The target is an acylphosphatase from unclassified Bdellovibrionales, possibly one domain of the protein.

Target sequence: MKTTQYLLVYGRVQGVGFRYFTRNSAIHLGVTGWVRNLHDGRVELVAHGLPEILIKFKELLRRGPASAKVSSIEVQVVVTEQSMKEFEIREDGEALCLKK

Starting nanobody, numbered sequentially along the chain: QVQLVESGGGLVQAGGSLRLSCGASGTSISPYSMGWYRQASGKQRELVASILSEYLMYYADSVKGRFTISRDNAKNTVYLQMNSLKPEDTAVYYCKAERRRGGQTTDYWGQGTQVTVSS

All structures and outcomes here were predicted by computer, and none was confirmed by experiment.

The first step, E to I at position 98 in CDR3, was computed to be unfavorable relative to the starting design, which stayed the reference. The glutamate had rested against target L98, whereas isoleucine lay against target C97. Binder Y58 picked up target L98, but framework Y37 lost its hydrogen bond to the backbone of target K99. In this pose, the added hydrophobic surface apparently did not pay for the rearrangement.

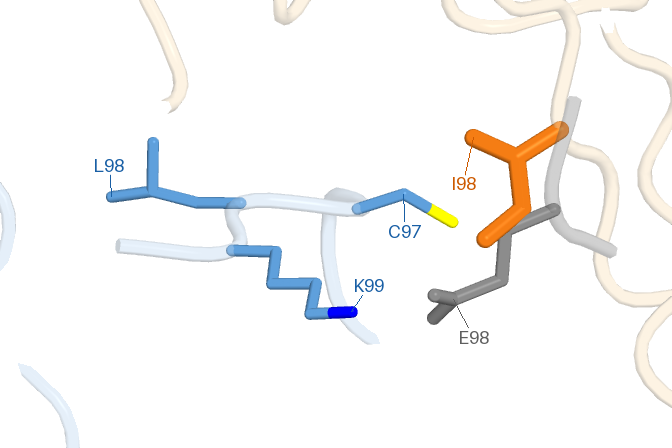
E to I at binder position 98, with the old side chain in gray, the new one in orange, and target C97, L98 and K99 in blue. In every panel, a dashed line is a polar contact in that particular model; the text goes by what most predictions agree on, which may be fewer bonds.

The second step paired L to V at position 52 in CDR2 with R to F at position 101 in CDR3. The result was expected to be a weaker binder and was dropped. Leucine had reached target Y6, L96 and C97, while the shorter valine touched L96 and L98. Position 101 went from grazing target E94 to having no consistent partner. Binder S33 and S50 gained hydrogen bonds to the target backbone, Y37 lost its own, and L47 moved from target K100 to K99. Neither substitution could be blamed individually.

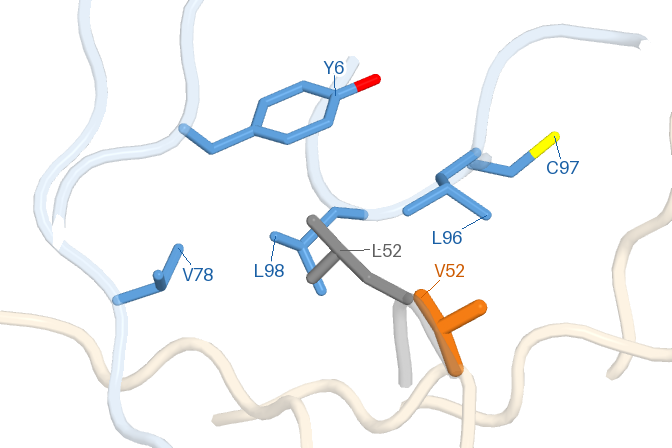
L to V at binder position 52, with target Y6, V78, L96, C97 and L98.

Next came S to I at position 33 and M to K at position 34, in CDR1. Predicted binding was about the same, and the reference stood. Position 33 gave up its contact with target L98, while the lysine settled against that leucine, which methionine had only brushed. One contact may have compensated for the other, although binder L47 also left target K100.

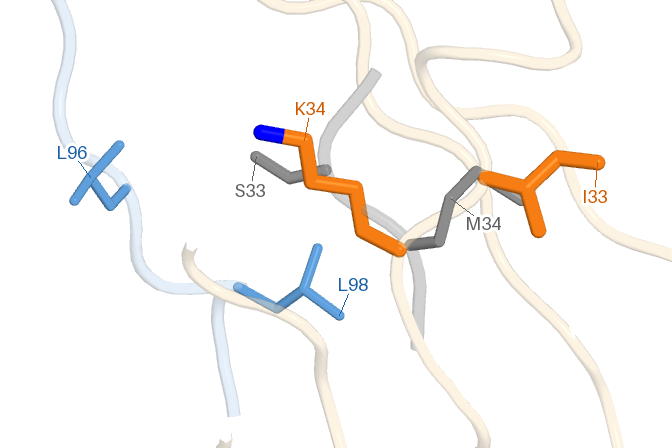
S to I at binder position 33 and M to K at 34, with the old binder laid onto the new pose beside target L96 and L98.

With E to W at position 98, the design was less likely to bind, by the model, and was set aside. Tryptophan traded the contact with target L98 for packing on C97 and a hydrogen bond to its backbone. Binder L47 lost target K100, so the bulky ring may have gained its local contacts at a cost elsewhere.

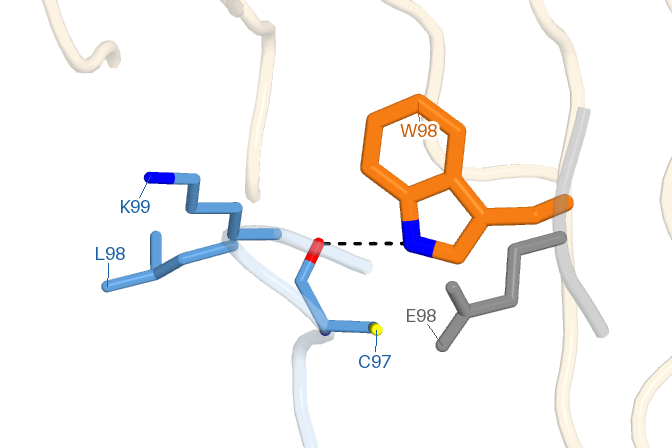
E to W at binder position 98, with target C97, L98 and K99.

The fifth step combined L to V at position 56 in CDR2 with R to G at position 100 in CDR3. It was computed to be strongly unfavorable and was discarded. The leucine had packed against target V78 and T80, and the arginine against E94 and A95. The variant could not be placed reliably on the target, so there were no new contacts to interpret and no way to divide the blame.

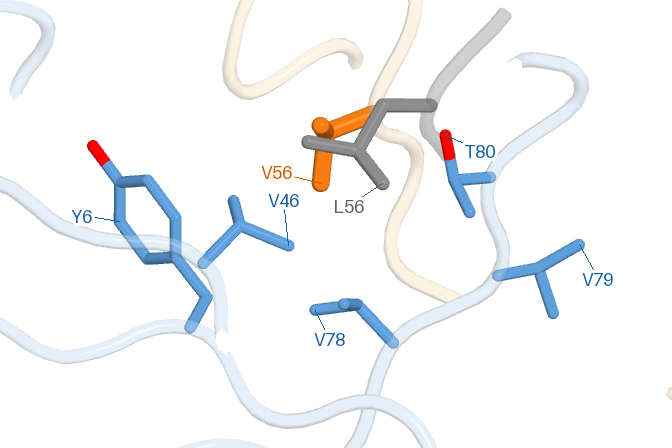
L to V at binder position 56, with target Y6, V46, V78, V79 and T80.

Changing R to K at position 100 gave what was expected to be a stronger binder, and this became the reference. Arginine had touched target E94 and A95 but sat near the like charge of target R42. Lysine kept the E94 contact without that close approach, which plausibly eased repulsion in this pose.

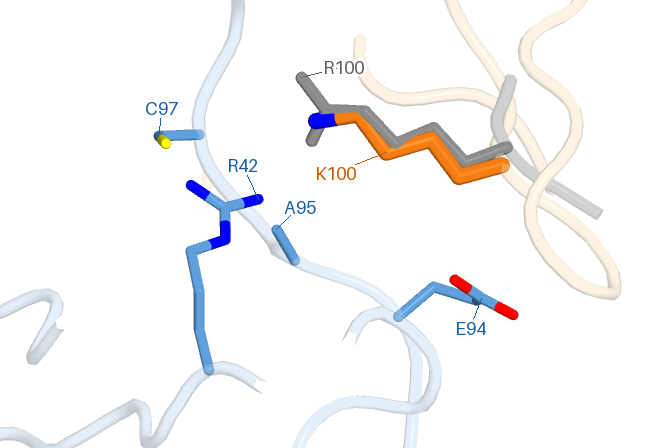
R to K at binder position 100, with target R42, E94, A95 and C97.

The seventh step made L to S at position 52 and K to R at position 100. Together they were computed to be favorable, and both were carried into the new reference. The pose shifted. Serine touched target L96 and L98, where leucine had touched Y6 and L96. The restored arginine was near target R42 again, but now formed a salt bridge with D40.

Around them, binder S50 swapped packing on target L98 for a hydrogen bond to its backbone, S33 moved from target L98 to C97, E54 met target L96, and Y37 lost its bond to target K99. Since arginine had also been present at the start, the small serine may have been what allowed the new seating, though it was never tested alone against leucine.

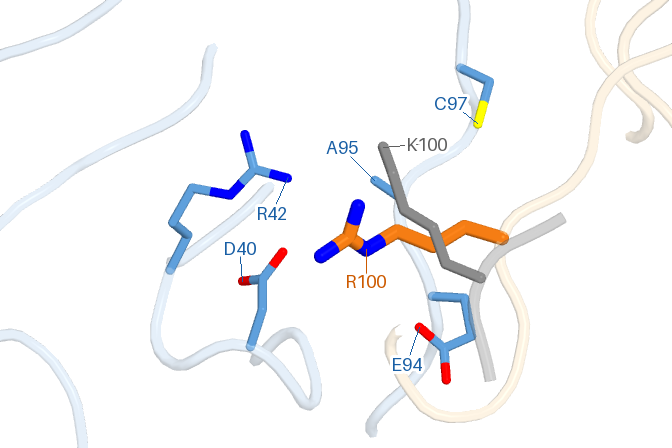
K to R at binder position 100, with target D40, R42, E94, A95 and C97.

Predicted binding hardly moved with Y to F at position 58 in CDR2, so tyrosine stayed. Both rings lay against target K99, suggesting that the hydroxyl added little.

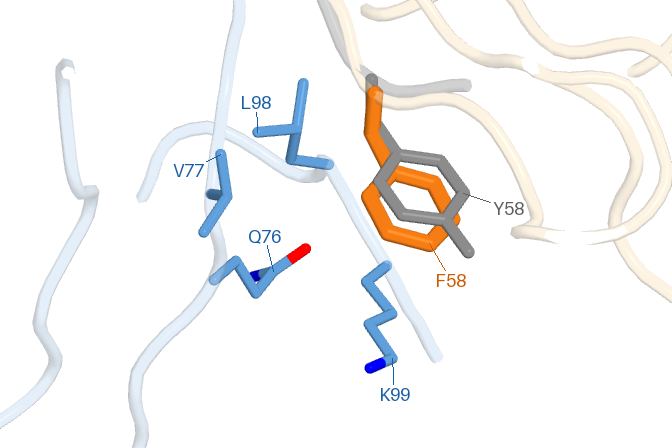
Y to F at binder position 58, with target Q76, V77, L98 and K99.

S to V at position 50 in CDR2, together with R to P at position 100, was computed to be roughly neutral and was not kept. Valine replaced a hydrogen bond to the backbone of target L98 with packing on that residue. Proline lay against target A95 and C97, giving up both the attraction to D40 and the repulsion from R42. Binder G102 also lost its backbone hydrogen bond to target E94. New packing may have balanced the polar losses.

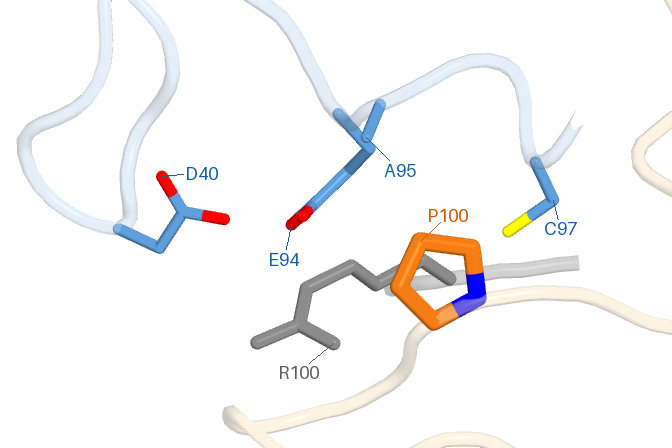
R to P at binder position 100, with target D40, E94, A95 and C97.

The tenth step, Y to H at position 55 in CDR2, left the design about as likely to bind, by the model, and the reference was unchanged. Either residue only skimmed target V79 and T80. Binder S33 lost a hydrogen bond to the backbone of target L96, with no evident penalty.

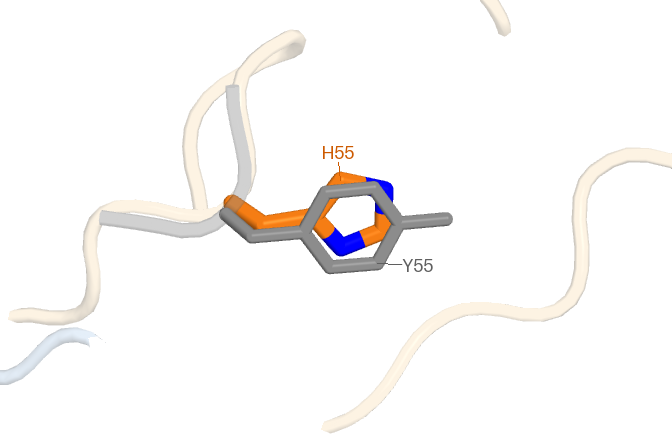
Y to H at binder position 55, with no target residue near enough to be drawn.

A weaker binder was expected from S to V at position 33, so serine was retained. It had hydrogen-bonded to the backbone of target L96 and touched C97. Valine packed on both but had no hydroxyl for the bond, and binder E98 lost target C97. The hydroxyl probably helped in this pose, although the previous step had lost the same bond without harm.

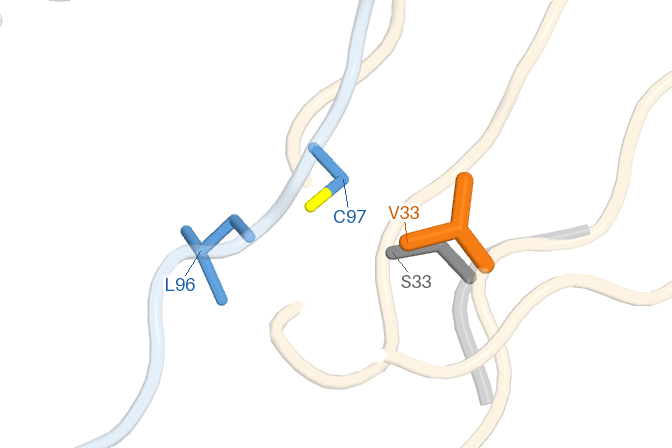
S to V at binder position 33, with target L96 and C97.

Y to R at position 55 made no real difference to predicted binding and was not adopted. Arginine, too, made only glancing contact with target V79 and T80, consistent with a peripheral side chain whose charge mattered little.

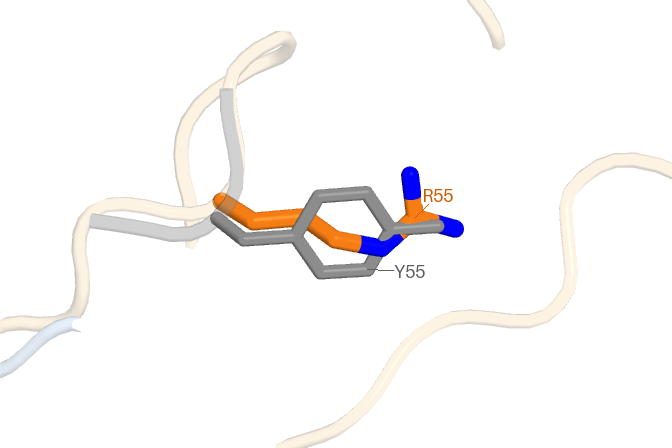
Y to R at binder position 55, with no target residue within drawing range.

Replacing Y with V at position 59 in CDR2 was computed to be unfavorable, and the reference held. Tyrosine had packed against target V79, while valine made no lasting contact, presumably for lack of reach. The bond from binder S33 to target L96 also disappeared.

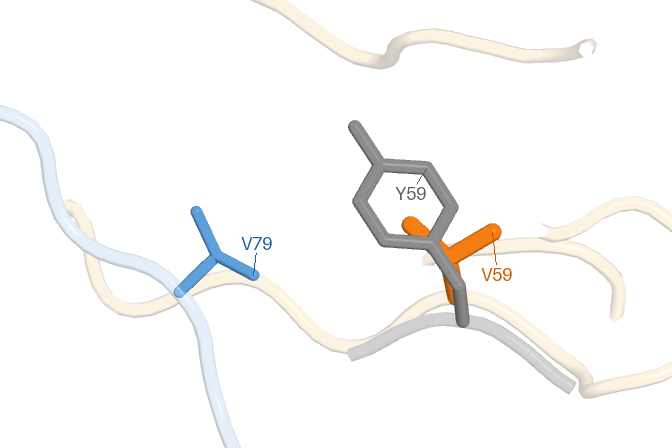
Y to V at binder position 59, with target V79.

The fourteenth step returned to E to I at position 98. By the model, this design was more likely to bind, and it became the reference. Glutamate had touched target C97, and isoleucine reached both C97 and K100. Binder Y37 and K96 gained hydrogen bonds to the backbone of target K100, while S50 added packing on target L98. The same substitution had been unfavorable in the starting design, which suggests that the shifted pose let isoleucine help seat the target's C-terminal end.

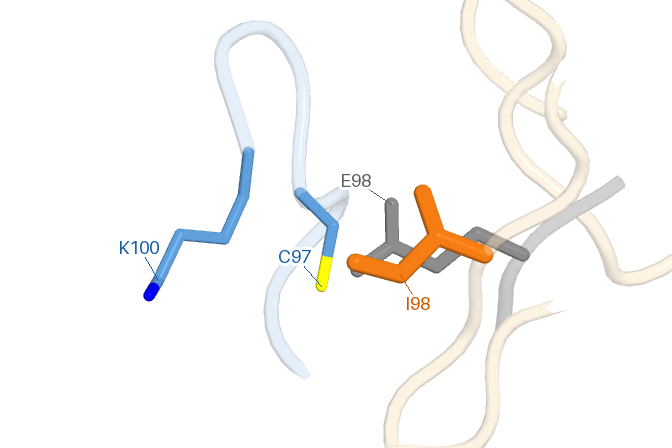
E to I at binder position 98, with target C97 and K100.

With S to G at position 33, the design was expected to be a weaker binder and was not retained. Glycine lost the hydrogen bond to the backbone of target L96 and scarcely met L96 or C97. Alongside valine, this pointed to a preference for a small hydroxyl side chain in the shifted pose.

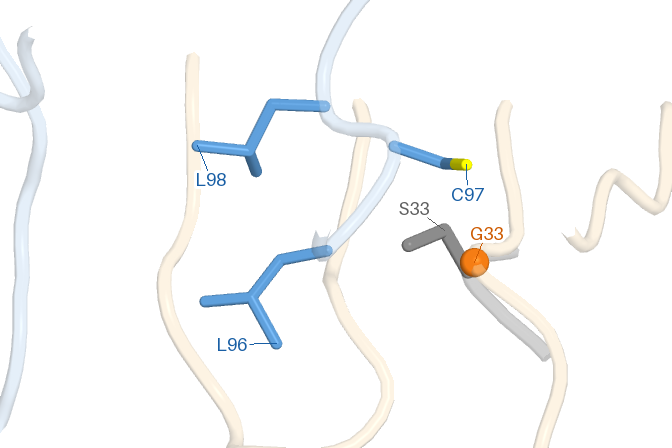
S to G at binder position 33, with target L96, C97 and L98.

S to N at position 52 was computed to be highly unfavorable, leaving the reference in place. Asparagine touched target L96 just as serine had, but its neighbors changed. Binder E54 lost a salt bridge with target R36, S50 lost packing on target L98, and Y58 left target Q76, while S33 gained a hydrogen bond to the backbone of target C97. The larger amide may have disturbed the close fit of CDR2.

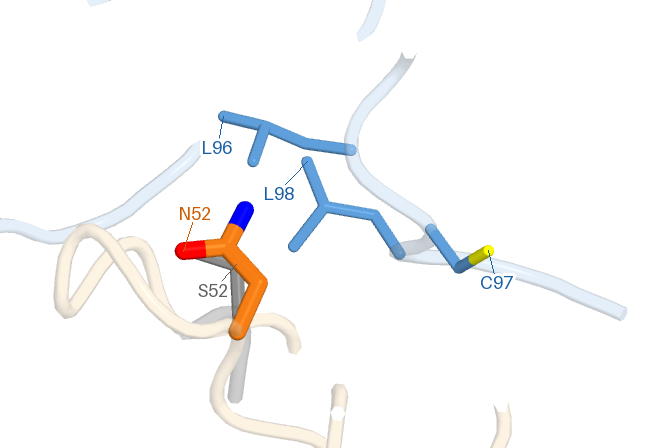
S to N at binder position 52, with target L96, C97 and L98.

A much weaker binder was expected from S to D at position 52, which was also dropped. Aspartate added target L98 to the L96 contact, but the salt bridge from binder E54 to target R36 was lost again. A carboxylate against leucines is costly to strip of water, though the result with neutral asparagine suggested that size mattered too.

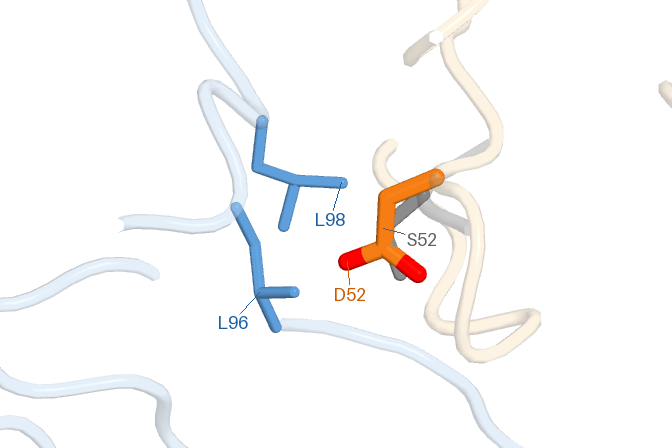
S to D at binder position 52, with target L96 and L98.

The eighteenth step combined L to G at position 56 with I to F at position 98. The model rated this design far less likely to bind, and it was not kept. Leucine had nestled among target Y6, V46, T80, L96 and L98, and isoleucine against C97 and K100. No trustworthy pose emerged for the variant. An emptied hydrophobic pocket, crowding by phenylalanine, or both could have been responsible.

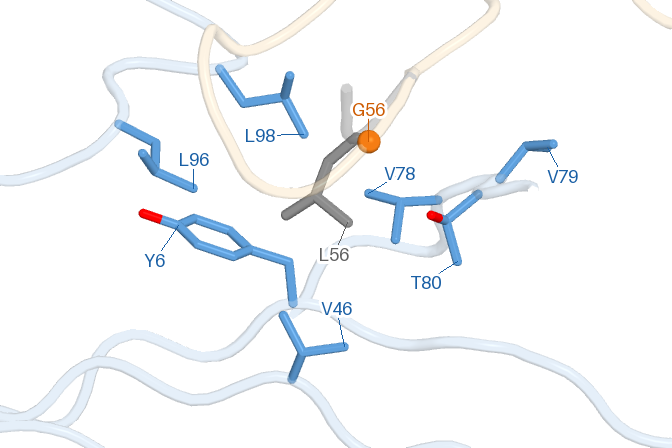
L to G at binder position 56, with the variant laid onto the earlier design's pose beside target Y6, V46, V78, V79, T80, L96 and L98.

The best design overall came from the fourteenth step and differed from the start only by L to S at position 52 and E to I at position 98. It had a confidently predicted interface and was expected to be a far stronger binder than the starting nanobody.

Final sequence: QVQLVESGGGLVQAGGSLRLSCGASGTSISPYSMGWYRQASGKQRELVASISSEYLMYYADSVKGRFTISRDNAKNTVYLQMNSLKPEDTAVYYCKAIRRRGGQTTDYWGQGTQVTVSS

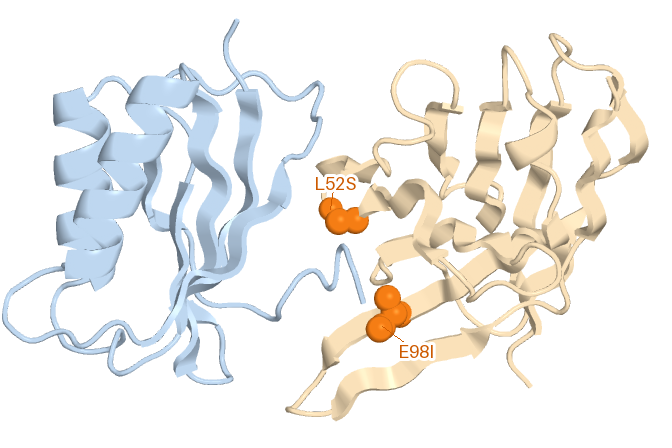
The final complex, with the target in pale blue, the binder in pale orange, and the side chains that differ from the start as orange spheres.

For this target, the predictions favor a binder that holds the C-terminal stretch from E94 to K100 through backbone hydrogen bonds and nonpolar packing. Binder S33, S50, Y37, K96 and G102 supplied those bonds, and isoleucine at 98 packed against target C97 and K100 once the pose had shifted. Position 52 did best as a small serine beside target L96. A second patch around target V79 took a backbone hydrogen bond from binder M57 and packing from the aromatic Y59, with binder L56 linking the two regions. At the edges, binder E54 paired with target R36 and R90, and R100 with target D40, although that arginine appeared replaceable.

The predictions argue against asparagine or aspartate at binder position 52, valine or glycine at 33, and valine at 59. Shrinking L56 also looked risky, though it was only tried alongside other substitutions, and large aromatics at 98 brought no benefit in the designs that carried them. Position 55 tolerated quite different side chains, and 58 did as well with phenylalanine as with tyrosine.